The binder covered a surface of the Enterobacterales pesticin C-terminal domain-containing protein where the two ends of the chain came together. A helix and a polar loop near the target's N-terminus formed one side, and helices near its C-terminus formed the other.

Target sequence: MLEPKEGLLTFRAEGNNLAGSRYYSRKLHWPGVASKCNTYGSGVTFGRGYDMKHRSAGEIIADLTFAGIPLDEAKKIAGGAHKSHCAASEFVKNNKGSTIELTEHQQLRLFEKVYARYVKDSIRFYNKYKKQDSVSWDKIPPALKEVFVDMKYQGAMSREMVPVFGRNNKDYVIKLIRNNPDIMLHESARCRIPYIQRYVK

Starting minibinder, 72 residues: MEYMLIPKFKDEDGNYIPSYYDENGKERGAYFTPEQFKKIDFEKGLFKISDFPKENFKDPDLKKIKNLERLR

Predicted starting complex, target first:
């Protein structure tokens, strides 16, 4: 498998290379249940969590062509821009069979481009809400940075959590995860605690 | 050799379909009953293939599973 240079935690948590399911990451997909589509606010999704709900068609085309997708294919996929709920479900139903499958290399390039944006936003967010005694971002171990960015990627990071990372101690981050029900709800699928335990000394 | 299991799906009978990356770095599926799945220490996140029957690690045929639930 091609691995990202950073963000392995997020890459492995988002999507999969297991062909045969309607959730297969390398084809256009929608993560909700079609019969209850009005209850699922997810957008049209491609690759490793590339959700088009809040992306313009122009942004989607630029990201997909950067990843190596031909322009005419990228334009078709960009029809998913700003769709959610039943509109996203219907778009995937109508277009999955006629849109390309990402190669593993294209999936990786798309992820790395998008992940880099989340890294930049994470640094901005950390610096905005860190305390005077918080360490600089550069002092945080790579795997803890990746957990921070994963929480941003998922939309689970709040400003109150920033000082916990600022203490630069893996045990406090693990305690944060265990003690927050909304974060723990997703822990089995995101596997943040074992990532910290394996990669942070 | 130890591997990390990452839960991806559940079938309509409550069996779990996690993924893992094999020794060649390829993402594989596995198929576990709920009882077998409980043996895995998710906070450490590691398992040995020898801890479970060999049959558990044959890639499941996801096309044949109609009501596959995505774990989030």
């Amino acid at each position: 498998m091609l691995e990202p240079k950073e963000g392995l935690l997020t890459f492995r948590a988002e999507g999969n290379n297991l062909a045969g399911s309607r959730y297969y990451s390398r084809k256009l997909h929608w993560p909700g249940v079609a019969s209850k589509c009005n209850t699922y606010g997810s957008g049209v999704t491609f690759g490793r969590g590339y959700d088009m709900k809040h992306r313009s068609a122009g942004e989607i085309i630029a990201d997909l062509t950067f990843a190596g997708i031909p322009l005419d294919e990228a334009k078709k996929i960009a029809g998913g821009a700003h769709k959610s709920h039943c509109a996203a479900s219907e778009f995937v139903k109508n277009n999955k069979g006629s849109t390309i499958e990402l190669t593993e290399h294209q999936q990786l390039r798309l992820f790395e481009k998008v992940y880099a944006r989340y890294v930049k936003d994470s640094i901005r967010f950390y610096n905005k809400y860190k305390k005077q005694d918080s360490v600089s971002w550069d002092k945080i171990p790579p795997a803890l940075k990746e957990v921070f960015v994963d929480m941003k990627y998922q939309g689970a990071m709040s400003r109150e959590m920033v000082p916990v990372f600022g203490r630069n101690n893996k045990d406090y981050v693990i305690k944060l995860i265990r003690n927050n029900p909304d974060i723990m709800l997703h822990e089995s699928a995101r596997c943040r605690i074992p990532y910290i335990q394996r990669y942070v000394k | 050799m130890e591997y990390m299991l990452i839960p991806k799906f559940k079938d309509e009978d409550g069996n779990y379909i996690p993924s893992y990356y094999d020794e060649n770095g390829k993402e594989r599926g596995a198929y576990f009953t709920p009882e077998q799945f409980k043996k895995i220490d998710f906070e450490k996140g590691l398992f040995k293939i020898s801890d479970f029957p060999k049959e558990n690690f044959k890639d499941p045929d996801l096309k044949k599973i109609k009501n596959l639930e995505r774990l989030r």

Every structure and outcome here reflects a prediction model's view of the interface, and none was measured in a laboratory.

At the start, the binder's first strand carried I6, K8 and F9 across target R12, G15, N16 and Y23, while its third strand paired E27 with target R48. Each round mutated the parent sequence, meaning the best binder design up to that point.

Round 1 combined P7S, Y21Q and L62S, and predicted binding was weaker. Binder P7 had rested on target S188, Y21 on target R12, and L62 on target L18, G20 and S21. Polar replacements probably offered less surface to pack with, though the model could not place the variant reliably enough to show new contacts.

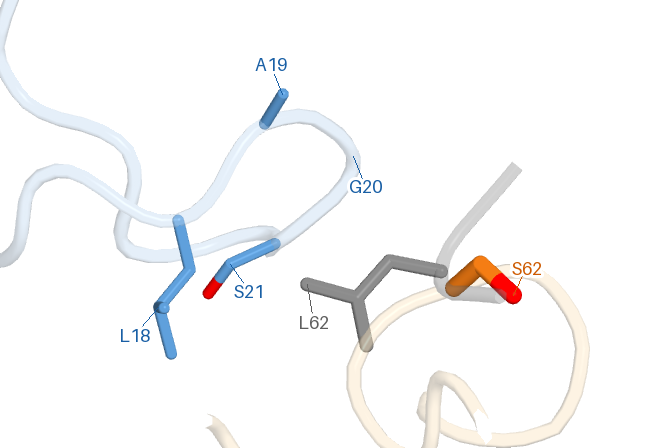
L62S beside target L18, A19, G20 and S21, with the old side chain in gray, the new one in orange and target residues in blue. In every panel, a dashed line is a polar contact in that particular model; a bond that most other predictions lack is treated as absent in the text.

In round 2, G25L, E43L and L46Q made the design far less likely to bind, by the model. Binder E43 had formed a salt bridge with target R178, which leucine cannot do, and L46 had lain against target R198. Binder G25 had only grazed target M1, but a bulky residue there may have strained the third strand. No dependable pose emerged to separate these possibilities.

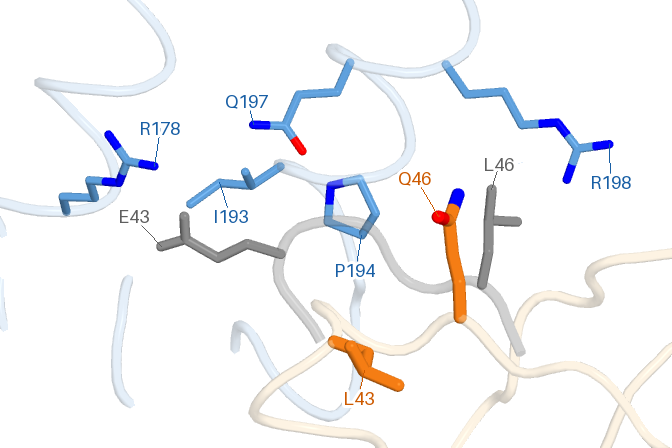
E43L and L46Q, laid onto the parent's pose, near target R178, I193 and R198.

Round 3 introduced M4D, P7N and K63Q, which were predicted to weaken binding. The original residues had touched target P194, S188 and G20, respectively. A charged aspartate seemed a poor substitute for methionine against a proline ring, but the variant's placement was uncertain and any of the three could have contributed.

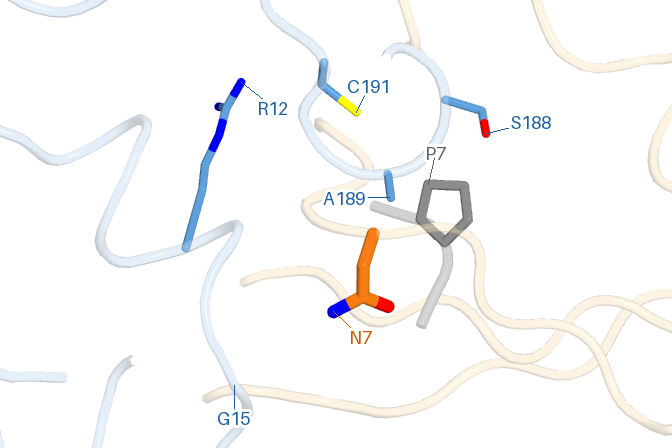
P7N, overlaid on the parent's pose, near target S188, A189 and C191.

With E27L, L46R and L62S in round 4, predicted binding was much weaker. Binder E27 had hydrogen-bonded to the backbone of target N17 and paired with target R48, and a leucine side chain can do neither. L46R risked repelling target R198, while L62S shortened the side chain facing target L18. These remained inferences, since the model found no settled complex.

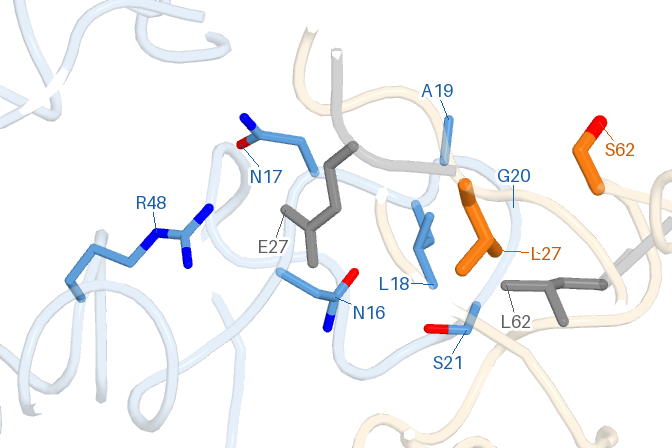
E27L and L62S, superposed on the parent's pose, with target N16 through S21 and R48.

Round 5 paired K26V with E43D and was predicted to weaken binding greatly. Binder K26 had held no steady contact, whereas E43 had reached target R178 and I193. Aspartate keeps the charge but is one carbon shorter, so reach may have mattered. Without a reliable pose, losing the lysine was just as possible a cause.

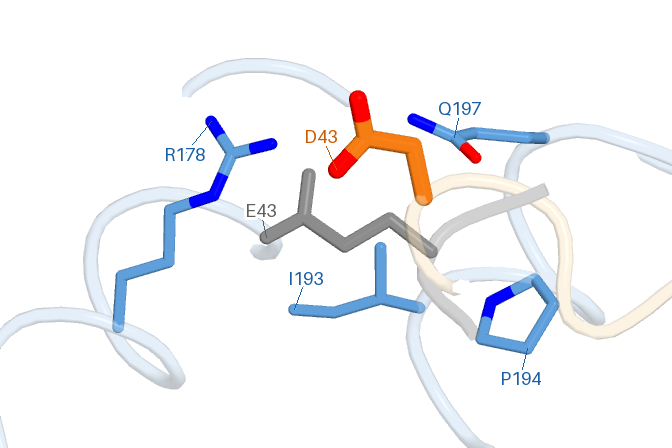
E43D, laid onto the parent's pose, near target R178, I193, P194 and Q197.

N24V and L71R, in round 6, left the design far less likely to bind, by the model. Binder N24 had merely brushed target M1, as L71 had target A189, and the variant could not be placed with confidence. Such faint contacts did not explain the loss. The starting design was still the parent sequence.

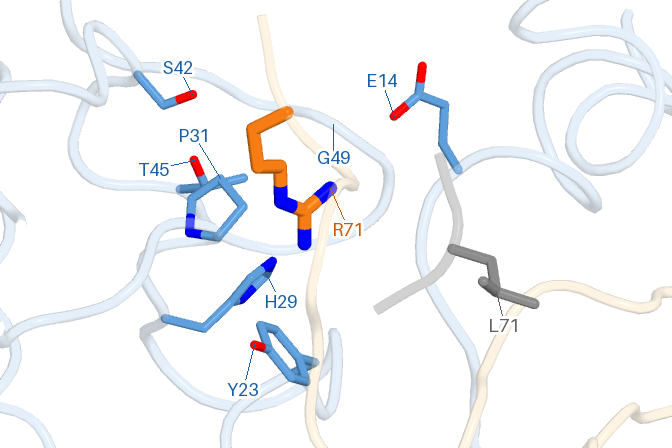
L71R, overlaid on the parent's pose, with target residues including E14, Y23, H29 and P31.

Round 7 combined K8H and Y21F, and predicted binding was stronger. At binder position 8, histidine kept the contact with target N16 but gave up lysine's hydrogen bonds to the backbone of target R12 and G15, along with its close approach to the like-charged target R48. Binder Y21 had packed against target R12 alone, whereas F21 also met target E3 and F11. Dropping the hydroxyl may have let the ring settle more snugly, though neither mutation was tested alone.

Elsewhere, binder K26 gained a salt bridge with target E104, M4 reached target R198, and P7 shifted from target S188 to C191. Binder E43 lost touch with target I193, as did R70 with target P31. This variant became the parent sequence.

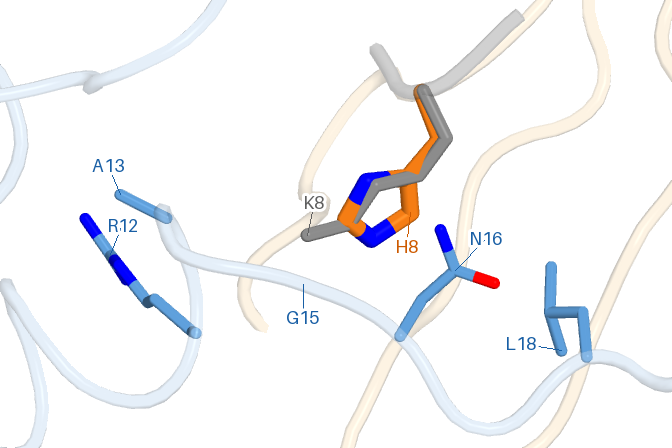
K8H beside target R12, A13, G15, N16 and L18.

In round 8, S19W and L62Y were predicted to weaken binding sharply. Binder S19 and L62 had both leaned on target L18, with L62 also covering target A19 and G20. Two large rings may have crowded this stretch of loop, although no trustworthy pose was available to show a clash.

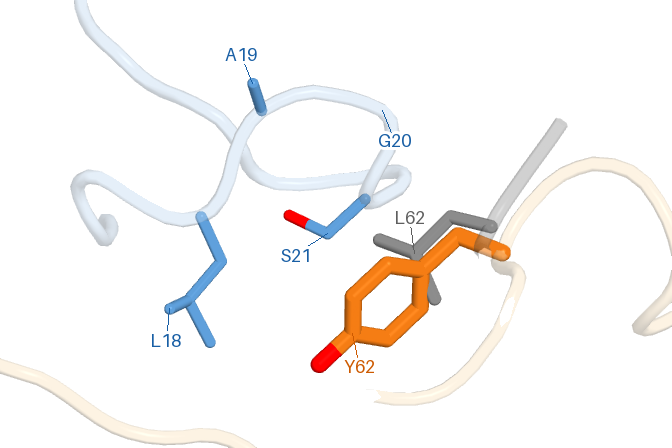
L62Y next to target L18, A19, G20 and S21.

Round 9 brought P7S and R72M, and predicted binding was far weaker. Binder P7 had sat against target C191, and serine may have loosened a backbone that proline held rigid. Binder R72 had bonded to target H186 through its main chain, which methionine could also do, so that contact offered no clear explanation. The new interface was unresolved.

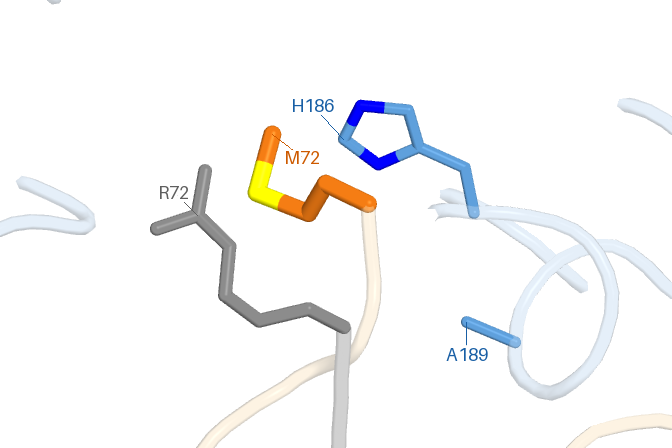
R72M near target H186 and A189.

By the model, F21R and L71D in round 10 made binding much less likely. Binder F21 had nestled among target E3, F11 and R12, while L71 had scarcely reached target A189. Arginine removed the aromatic ring and would have put a positive charge beside target R12. That was a plausible cause, but L71D came with it and the pose was uncertain.

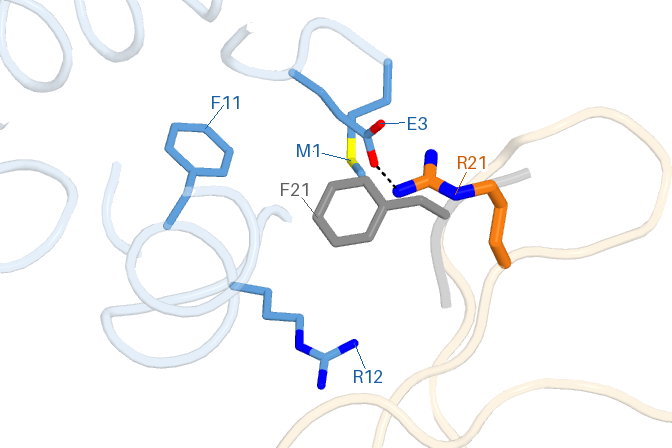
F21R among target M1, E3, F11 and R12.

Round 11 tried M4F, I6L and E43S, which were predicted to weaken binding greatly. Binder M4 had spanned target P194 and R198, I6 had lain along target R12, and E43 had paired with target R178. The first two mutations kept hydrophobic character but altered shape, and the third removed a charge. With no firm placement, poor fit and a lost salt bridge could not be told apart.

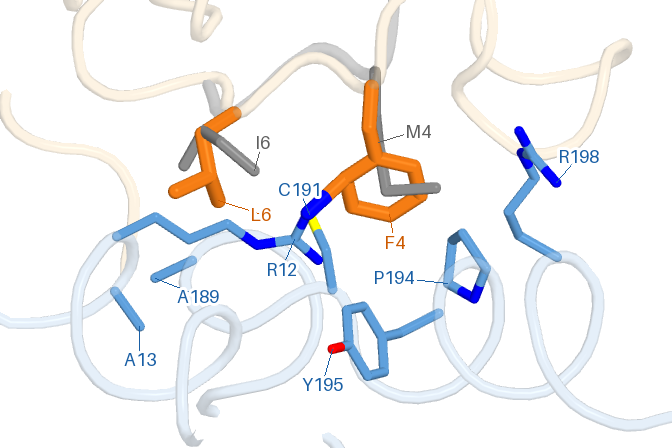
M4F and I6L with target residues including R12, C191, P194 and R198.

After N24K, E43S and L62S in round 12, predicted binding was much weaker. Binder N24 had only skimmed target M1 and L2. The serines replaced the acid facing target R178 and the leucine covering target L18 through G20. No reliable complex emerged, but both had appeared in earlier losses, suggesting that a small polar residue served these positions poorly.

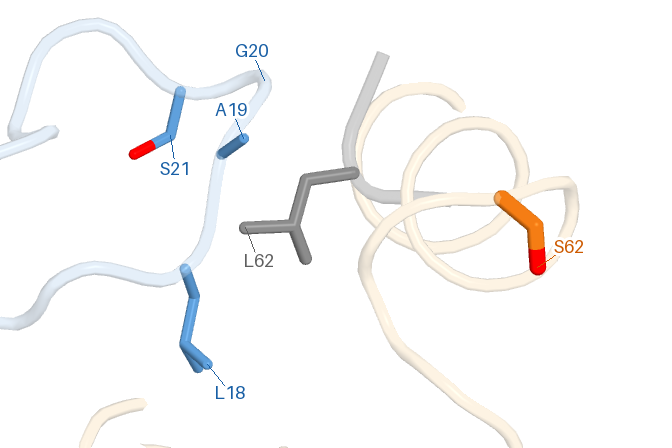
L62S, superposed on the parent's pose, beside target L18 through S21.

Round 13 made H8K and P18A, and the design was more likely to bind, by the model. The restored binder K8 hydrogen-bonded to the backbone of target R12, A13 and G15 and still touched target N16. Lysine's amino group suits a cluster of backbone carbonyls, which may have outweighed the nearby charge of target R48. Binder A18, like the proline before it, hardly touched target L18. Binder P7 lost its packing against target C191, as did F21 against target E3.

Both mutations entered the parent sequence, with their shares of the gain unknown. Histidine had proved unnecessary, which pointed toward Y21F as the useful part of round 7 without proving it.

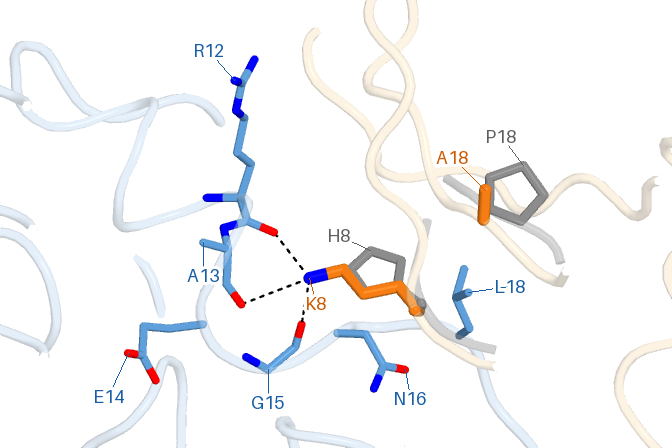
H8K and P18A with target R12 through N16 and L18.

In round 14, P7H, E27Q and R72N were predicted to weaken binding severely. Glutamine might have kept binder E27's hydrogen bond to target N17, but not its salt bridge with target R48. Binder P7 had made only glancing contacts, and R72 had bonded through its backbone. The lost charge was thus a reasonable suspect, consistent with round 4, though the model gave no dependable pose.

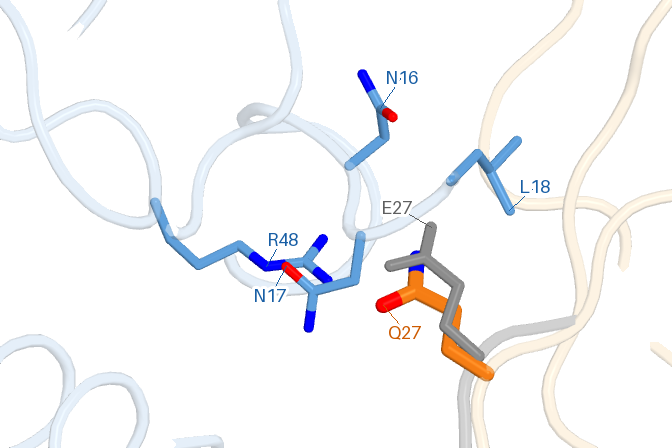
E27Q, laid onto the parent's pose, near target N16, N17, L18 and R48.

Round 15 introduced L5V, F42G and E69R, which were predicted to strengthen binding. Binder position 5 grazed target C191 before and after, G42 gave up phenylalanine's faint contact with target P194, and position 69 had no steady partner in either form. These contacts did not explain the gain. Elsewhere, binder N24 formed a backbone-to-backbone hydrogen bond with target L2, and binder K26 packed against the same residue, so the mutations may have acted indirectly on how the binder sat. All three were kept.

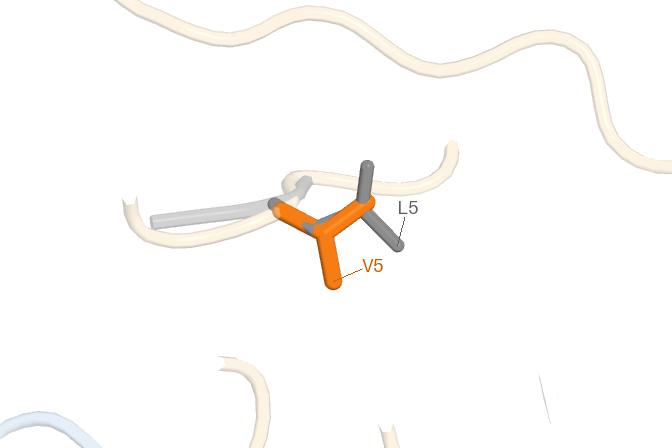
L5V, with no target residue close enough to be drawn.

The round 15 design was the best overall. It differed from the start by L5V, P18A, Y21F, F42G and E69R, its predicted binding was far stronger, and its interface was modelled with confidence.

Final sequence: MEYMVIPKFKDEDGNYIASYFDENGKERGAYFTPEQFKKIDGEKGLFKISDFPKENFKDPDLKKIKNLRRLR

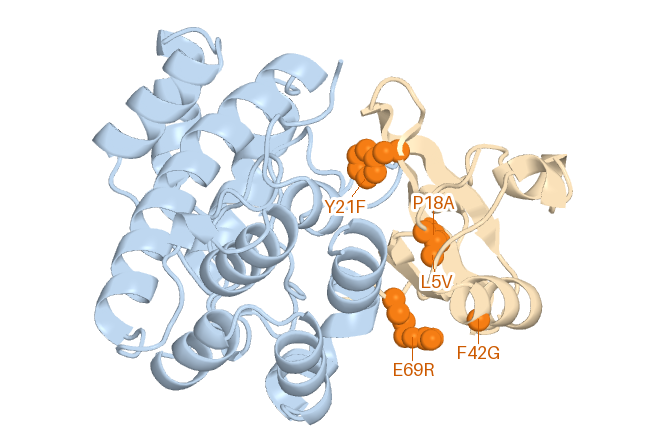
The whole final complex, with the target in pale blue, the binder in pale orange and side chains that differ from the start as orange spheres.

The predictions favored a binder that engaged the target's F11 to Y23 stretch with both polar and nonpolar groups. On the binder, that meant lysine at 8 for backbone hydrogen bonds, glutamate at 27 for target N17 and R48, and phenylalanine at 21 for target F11 and R12. Binder I6, F9 and L62 supplied hydrophobic packing along the same stretch. At the edges, binder M4 and L46 covered target P194 and R198, K26 paired with target E104, and the backbones of N24, K63 and R72 bonded to target L2, G20 and H186.

The predictions disfavored variants that removed the charge at binder position 27, put glutamine or arginine at 21, or replaced L62 with serine or tyrosine. Every variant altering binder M4, P7, N24, E43, L46, L71 or R72 also fared worse, even though P7, E43 and L71 were not among the final design's steady contacts. Because mutations always came in groups, these were the model's preferences among combinations, with no single substitution established as the cause.